# Designing a minibinder against a Euzebya FrmR-family regulator

The target was a DNA-binding transcriptional regulator of the FrmR family from Euzebya, possibly just one domain of it.

Target sequence: MNTDRIPTEARADAIKRLRRAAGQLQAVARVLEEGGGDCVAVLRQLAAGKAAAERAGLKLLSAGLVECLTEAREDDLSTEEFEKLFMTLA

Starting minibinder: SPVEKVKALKDRLAKQFAEQQARKKAAILAAGDEIKPDQLQALKNKDPLVAEFNKDTVEQVEKKMQ

Co-folded model of the target and the binder:
Amino acid sequence: MNTDRIPTEARADAIKRLRRAAGQLQAVARVLEEGGGDCVAVLRQLAAGKAAAERAGLKLLSAGLVECLTEAREDDLSTEEFEKLFMTLA
Amino acid sequence: SPVEKVKALKDRLAKQFAEQQARKKAAILAAGDEIKPDQLQALKNKDPLVAEFNKDTVEQVEKKMQ
Repeated sequence: MNTDRIPTEARADAIKRLRRAAGQLQAVARVLEEGGGDCVAVLRQLAAGKAAAERAGLKLLSAGLVECLTEAREDDLSTEEFEKLFMTLA
Repeated sequence: SPVEKVKALKDRLAKQFAEQQARKKAAILAAGDEIKPDQLQALKNKDPLVAEFNKDTVEQVEKKMQ
């Protein structure tokens, strides 16, 4: 399944969420590089970045599933493939 | 119909997710540990994501079929 099948609005939202998550992870890396950071705060920020990426993935998966169920094509993901991806991201 | 398919899939995913959560809790308990508040919260943090996924997916299929 090609990502171009996902509606423009859903792709734009997923991109924005992914860029926010990437910014969070880069901030964590910079704190570790600079040193002197609080370890609990660093790990909490890392967890927030991980959660943001997972949410972005589930949003993208939801949009892809909607397209496969409502506009069937030869390049559809199977139900089993969707289930596997869901269990990976959830 | 797409609506029936998405509702059936939603039910299967909810069941699979609940089974996964139960296995995670059982593994902690089998190790002889109590389930600590941090571990319980980590397990619960996924519940809102799954609920949102299921709600959004069903709603969007329903809208597209109307």

All structures and effects on binding described here were computed, and none was measured.

## Arginine in place of Gln16

Gln16, on the binder's first helix, hydrogen-bonded to the target's Glu83 and packed against its Met87. Arginine there brought a large predicted gain and was kept. It preserved the Met87 contact and made a salt bridge with Glu83, probably a stronger pairing than the neutral amide offered. A bridge also appeared between binder Asp38 and target Arg44.

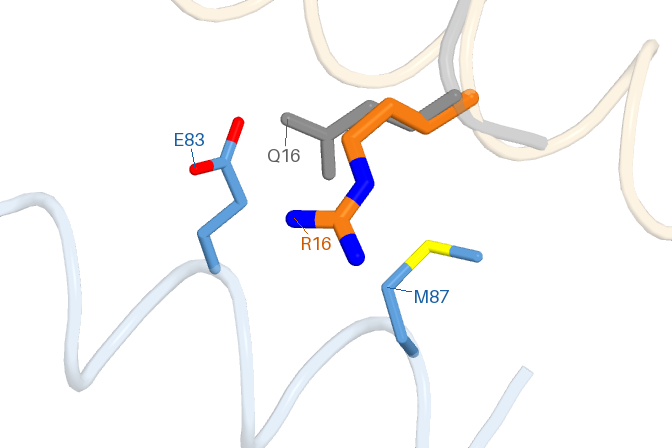
Arginine in place of Gln16 near target Glu83 and Met87, with the old side chain gray, the new one orange and target residues blue. Throughout, dashed lines are the polar contacts of just the one model drawn; the discussion ignores those that don't recur across predictions.

## Tyrosine in place of Lys5

Early in the first helix, Lys5 rested against target Leu69. The tyrosine variant ranked far lower than the best design so far. The ring added contacts with target Leu65, Thr79 and Glu83, but binder Arg12, Lys46 and Thr57 each gave up an interaction. Accommodating it may have shifted the rest of the interface.

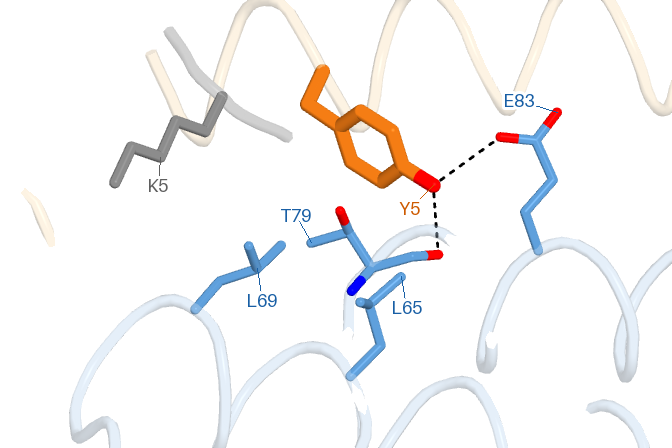
Tyrosine in place of Lys5, with target Leu65, Leu69, Thr79 and Glu83.

## Glutamate in place of Arg12, glutamine in place of Asp38 and Glu52, tyrosine in place of Lys46

All four original residues formed salt bridges with the target: Arg12 with Glu83, Asp38 with Arg44, Lys46 with Glu54, and Glu52 with Arg55 and Lys59. The predicted effect was strongly negative, and no reliable complex emerged. Removing so much charge complementarity was a plausible cause, though no single mutation could be blamed.

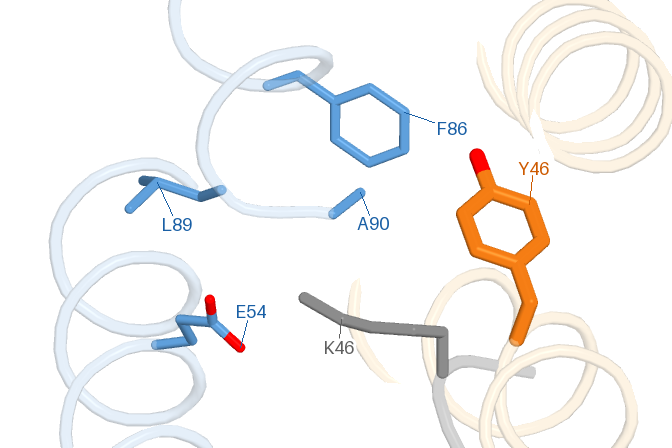
Tyrosine in place of Lys46, overlaid on the earlier pose, with target Glu54, Phe86, Leu89 and Ala90.

## Aspartate in place of Leu49

Leu49, on the second helix, lay against target Arg55. With aspartate, the design was predicted to bind better and became the best so far. Asp49 kept the packing and took over the Arg55 salt bridge from binder Glu52, while binder Phe17 reached target Phe86. An acid apparently suited this basic neighbor better than a hydrocarbon did.

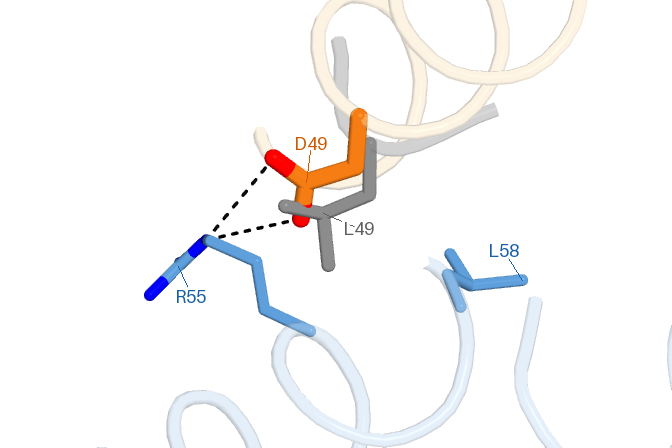
Aspartate in place of Leu49, beside target Arg55 and Leu58.

## Methionine in place of Leu13, leucine in place of Arg16, isoleucine in place of Phe17 and Lys64

Leu13 and Phe17 packed on target Phe86, Arg16 paired with target Glu83, and Lys64 bridged target Glu67 and Glu71. This variant ranked far lower, with no dependable binding geometry. Losing charged partners at both ends of the interface, along with an aromatic ring, may have been too much.

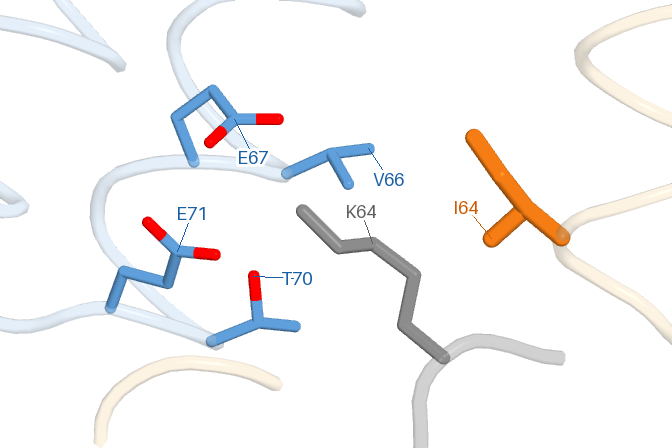
Isoleucine in place of Lys64, overlaid on the earlier pose, with target Val66, Glu67, Thr70 and Glu71.

## Leucine in place of Val6

Val6, in the first helix, packed against target Leu69. Leucine was expected to hurt. It touched the same residue, while binder Lys5 gained a contact with Leu69 and binder Phe17 lost target Phe86. The extra bulk may have nudged the helix.

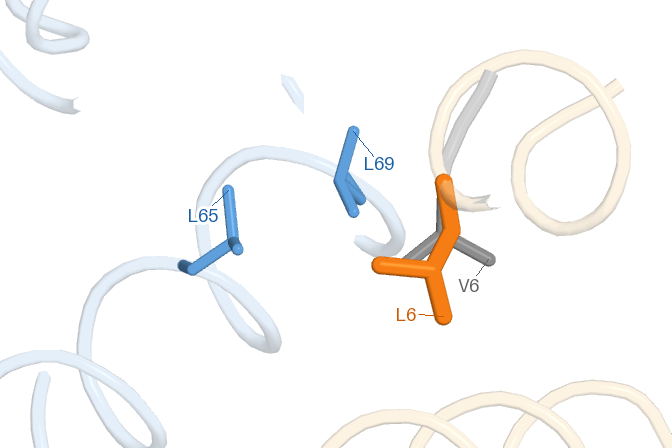
Leucine in place of Val6, near target Leu65 and Leu69.

## Methionine in place of Leu13

Leu13 sat midway along the first helix, against target Glu83 and Phe86. Methionine alone gave a predicted loss. It kept both partners, and although binder Arg12 stopped packing on Glu83, the contacts offered no clear explanation.

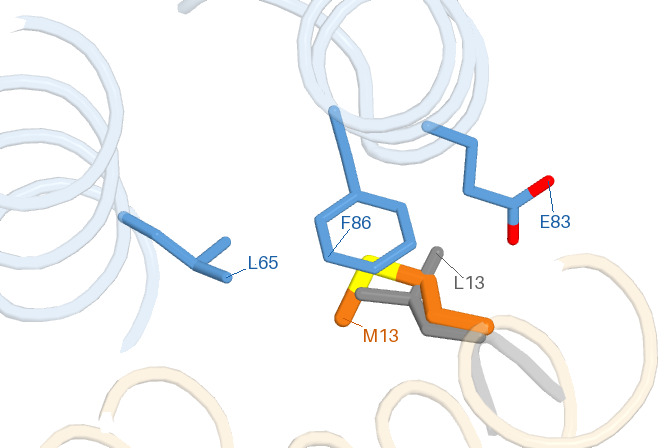
Methionine in place of Leu13, with target Leu65, Glu83 and Phe86.

## Tyrosine in place of Lys24

Further along that helix, Lys24 only grazed target Ala90. Tyrosine was predicted to bind far worse, and the variant could not be placed with confidence. So marginal an original contact did not account for this.

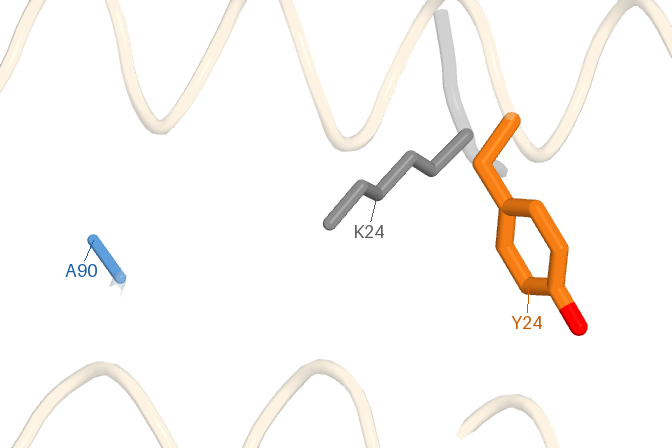
Tyrosine in place of Lys24, overlaid on the earlier pose near target Ala90.

## Glutamine in place of Arg12, valine in place of Gln20, arginine in place of Lys46 and Lys64

Arg12, Lys46 and Lys64 all paired with target glutamates, while Gln20 packed on target Met87 and hydrogen-bonded to the target backbone at Ala90. The predicted loss was large and the pose uncertain. The lysine replacements conserved charge, but glutamine could not form a salt bridge, nor valine a side-chain hydrogen bond; either might have contributed.

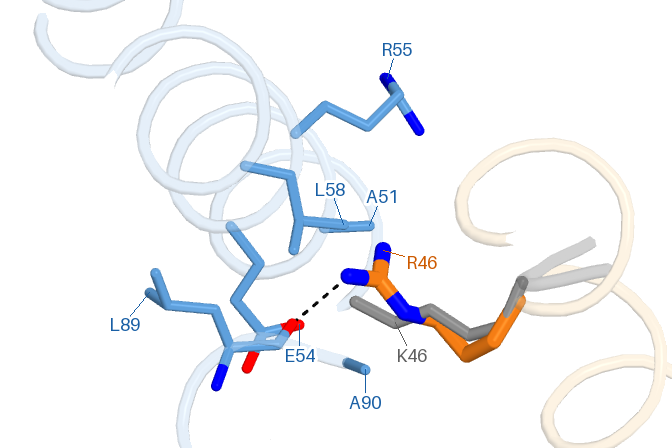
Arginine in place of Lys46, with target Ala51, Glu54, Arg55, Leu58, Leu89 and Ala90.

## Methionine in place of Leu13, glutamate in place of Arg16, arginine in place of Gln20, leucine in place of Asp49

Leu13 touched target Glu83 and Phe86, and Gln20 target Met87 and Ala90; Arg16 and Asp49 bridged target Glu83 and Arg55, respectively. The combination ranked lower. Arg20 hydrogen-bonded to the backbone of Met87 and Ala90, but Glu16 brought a like charge close to Glu83, and Leu49 left the Arg55 bridge to binder Glu52. The poorer charge matching probably outweighed any benefit.

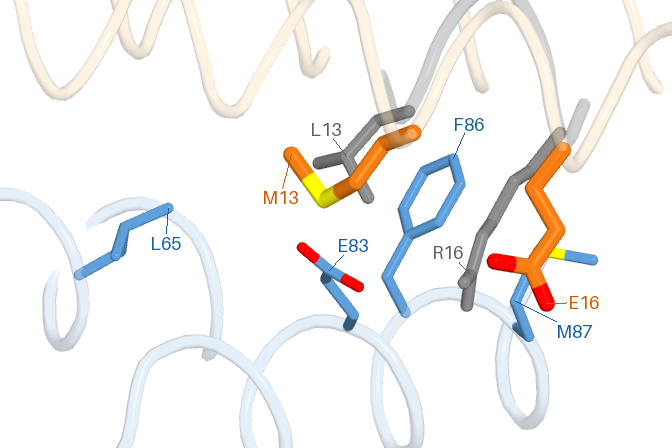
Methionine in place of Leu13 and glutamate in place of Arg16, with target Leu65, Glu83, Phe86 and Met87.

## Serine in place of Arg12, lysine in place of Leu13, glutamine in place of Phe17, leucine in place of Phe53

Arg12 bridged target Glu83. Leu13, Phe17 and Phe53 surrounded target Phe86, with Phe53 also meeting the target's Leu58, Leu61 and Ser62. These mutations were expected to hurt badly, and yielded no trustworthy complex. Smaller or more polar side chains likely dismantled the hydrophobic center of the interface.

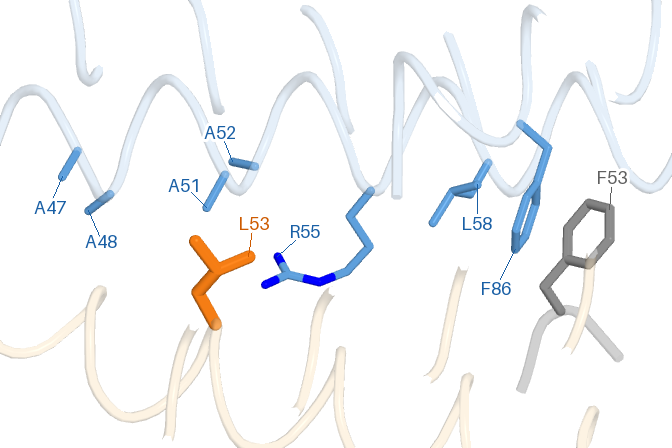
Leucine in place of Phe53, overlaid on the earlier pose, with target residues including Arg55, Leu58 and Phe86.

## Lysine in place of Ala8

Ala8, on the first helix, had no consistent contact with the target. The predicted effect of lysine was negative. It found no partner either, leaving the result unexplained.

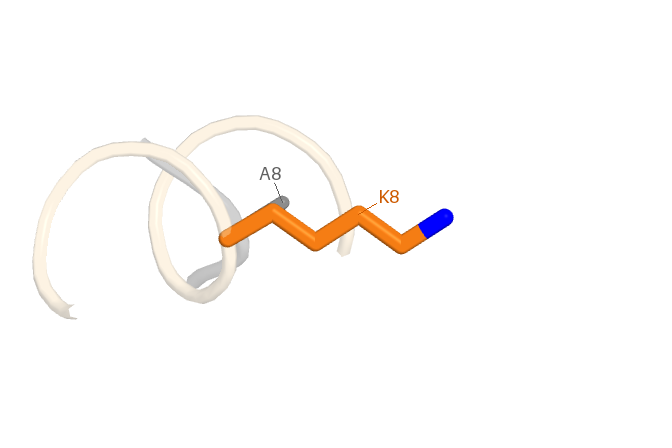
Lysine in place of Ala8, with no target residue near enough to draw.

## Alanine in place of Arg16, lysine in place of Val50, aspartate in place of Glu52, phenylalanine in place of Thr57

Arg16 bridged target Glu83, Val50 packed on target Phe86 and Ala90, Glu52 bridged target Lys59, and Thr57 hydrogen-bonded to target Ser62. The variant fell far down the ranking, without a credible pose. A charge forced against Phe86 and the loss of polar pairings were possible causes.

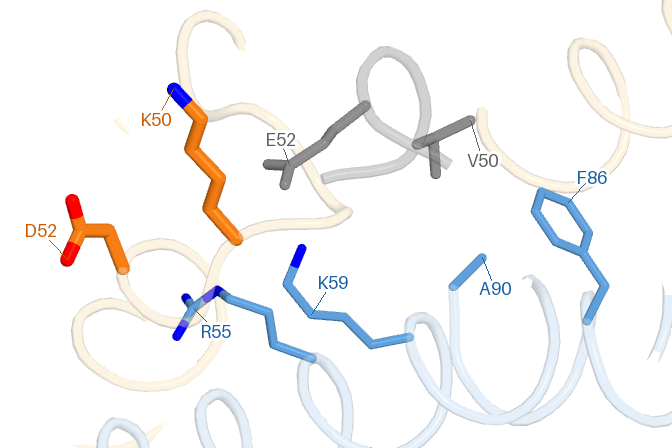
Lysine in place of Val50 and aspartate in place of Glu52, overlaid on the earlier pose, with target Arg55, Lys59, Phe86 and Ala90.

## Methionine in place of Leu13, glutamine in place of Arg16, glutamate in place of Asp38, lysine in place of Pro48

Leu13 packed on target Glu83 and Phe86, Arg16 bridged Glu83, and Asp38 bridged target Arg44; Pro48, in the second helix, had no regular partner. Together the mutations produced a predicted gain, and all were carried forward.

Met13 kept leucine's contacts, Gln16 hydrogen-bonded to Glu83, and the longer Glu38 packed on Arg44 as well as bridging it. Lys48 made no steady contact, though removing proline may have steadied the helix. Since single mutations had favored leucine at 13 and arginine at 16, the benefit plausibly came from 38 or 48, but neither was tested alone.

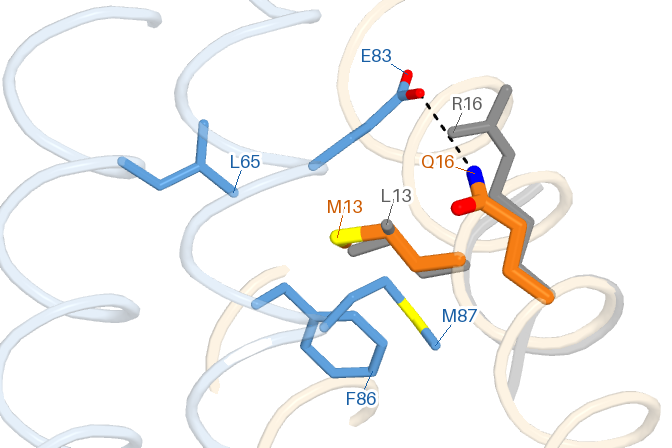
Methionine in place of Leu13 and glutamine in place of Arg16, with target Leu65, Glu83, Phe86 and Met87.

## Tryptophan in place of Pro2 and Gln20, serine in place of Thr57, tyrosine in place of Val61

Pro2 touched target Leu69, Gln20 target Met87 and Ala90, Thr57 target Ser62 and Leu65, and Val61 target Val66 and Thr70. Binding was predicted to be much worse, with no convincing arrangement of the complex. The large rings may have crowded surfaces fitted to smaller side chains.

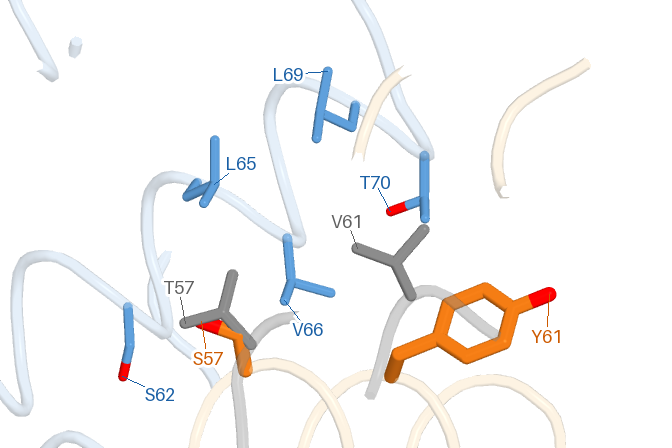
Serine in place of Thr57 and tyrosine in place of Val61, with target Ser62, Leu65, Val66, Leu69 and Thr70.

## Tyrosine in place of Met13, histidine in place of Thr57, glutamine in place of Val61, valine in place of Lys64

Met13 packed on target Glu83 and Phe86. Late in the second helix, Thr57 hydrogen-bonded to target Ser62, Val61 met target Val66 and Thr70, and Lys64 bridged target Glu67 and Glu71. A large predicted loss followed. Tyr13 retained only Phe86, His57 packed without the hydrogen bond, Gln61 lost steady contact, and Val64 merely brushed Thr70. This end of the second helix seemed to have lost much of its grip.

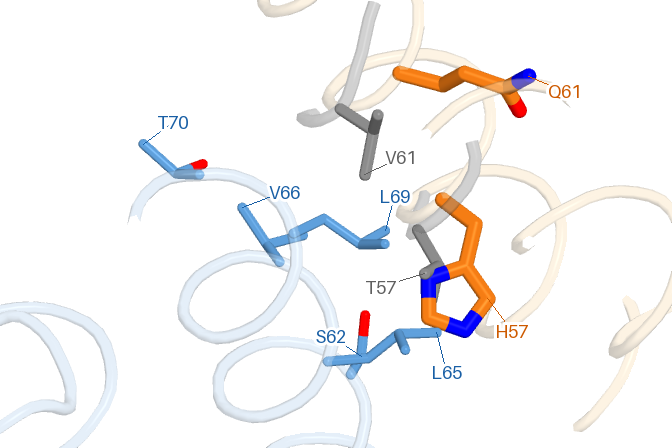
Histidine in place of Thr57 and glutamine in place of Val61, with target Ser62, Leu65, Val66, Leu69 and Thr70.

## Arginine in place of Pro2, isoleucine in place of Leu9, asparagine in place of Glu52, lysine in place of Phe53

Pro2 packed on target Leu69, Leu9 on target Leu65 and Glu83, and Phe53 on the patch around target Leu58 and Phe86; Glu52 bridged target Lys59. The predicted effect was sharply negative, leaving the binder's placement unresolved. Burying lysine in the hydrophobic patch was a likely cause, though it was not isolated.

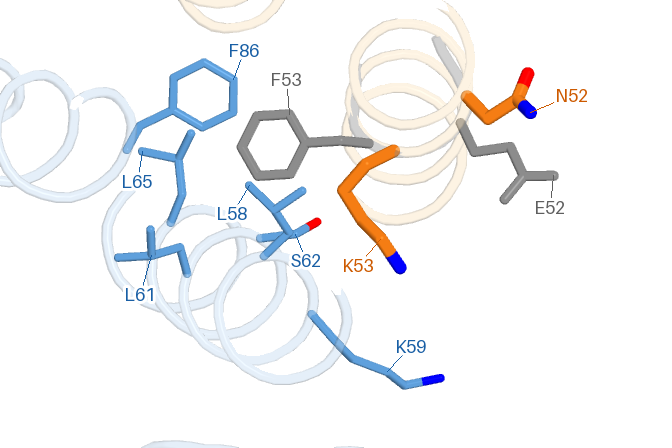
Lysine in place of Phe53 and asparagine in place of Glu52, with target residues including Leu58, Lys59 and Phe86.

## Arginine in place of Gln16, lysine in place of Gln20, glutamate in place of Lys44, phenylalanine in place of Asn54

Gln16 hydrogen-bonded to target Glu83 and Gln20 to the target backbone at Ala90, while the binder's Lys44 and Asn54 had no lasting contacts. This variant ranked higher and became the best design so far.

Arg16 restored the Glu83 salt bridge, Lys20 hydrogen-bonded to the target backbone at Met87 and Ala90, and Phe54 joined the cluster on target Phe86. Glu44 remained unpartnered. Better charge pairing and fuller packing could both have contributed, although only arginine at 16 had been tested singly.

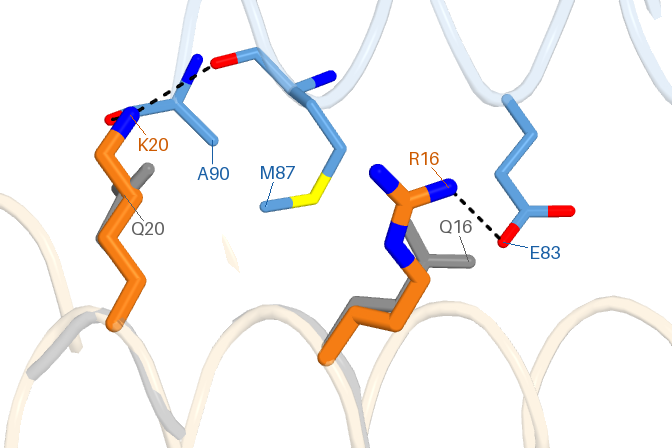
Arginine in place of Gln16 and lysine in place of Gln20, with target Glu83, Met87 and Ala90.

## Tyrosine in place of Phe17, arginine in place of Lys46 and Asp49, phenylalanine in place of Met65

Phe17 packed on target Phe86 and Ala90, Lys46 bridged target Glu54, Asp49 bridged target Arg55, and Met65 touched target Thr70. The variant was predicted to bind worse. Tyr17 kept its partners and both arginines paired with Glu54, but Arg46 approached the target's like-charged Lys50, position 49 gave up Arg55, and Phe65 lost Thr70. These costs probably exceeded the value of the new contacts.

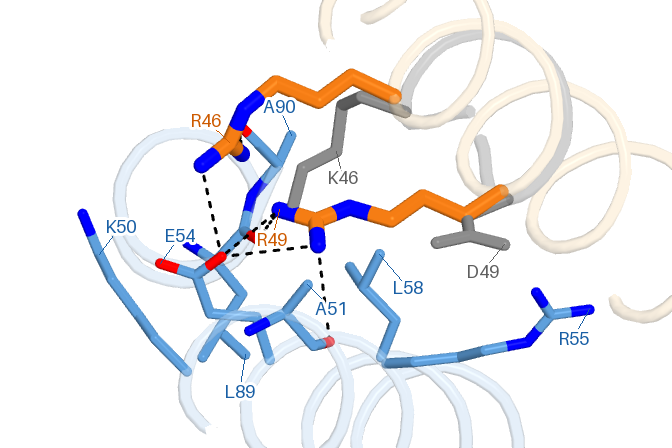
Arginine in place of Asp49 and Lys46, with target residues including Lys50, Glu54 and Arg55.

## The overall best design

The best design ranked far higher than the start and had a confidently predicted interface. It differed from the start by Met13, Arg16, Lys20, Glu38, Glu44, Lys48, Asp49 and Phe54.

Final sequence: SPVEKVKALKDRMAKRFAEKQARKKAAILAAGDEIKPEQLQALENKDKDVAEFFKDTVEQVEKKMQ

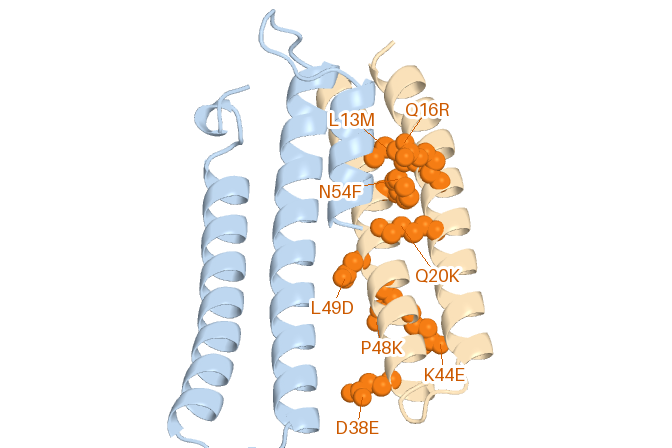
The final complex, with the target pale blue, the binder pale orange and side chains that differ from the start as orange spheres.

## What this target wants from a binder

The predictions favored a hydrophobic center around target Phe86, built from binder Met13 or Leu13, Phe17, Val50, Phe53 and Phe54. Compact side chains at binder positions 6, 9, 57 and 61 covered the target's surface from Leu65 to Thr70, with Thr57 also hydrogen-bonding to target Ser62.

Around this center, they favored matched charges. Binder Arg12 and Arg16 faced target Glu83, Lys46 faced target Glu54, and Lys64 faced target Glu67. Acids at binder 38 and 49 met target Arg44 and Arg55, and those at 52 and 56 met target Lys59. A hydrogen-bond donor at binder 20 suited the backbone at the target's end. Arg16 and Asp49 had the clearest support, each having given a predicted gain alone.

The predictions disfavored extra bulk at binder positions 5, 6 and 24, and lysine at 8. Less certainly, because the mutations came in groups, they argued against charges in the hydrophobic center, like charges across the interface, and removing several salt bridges at once.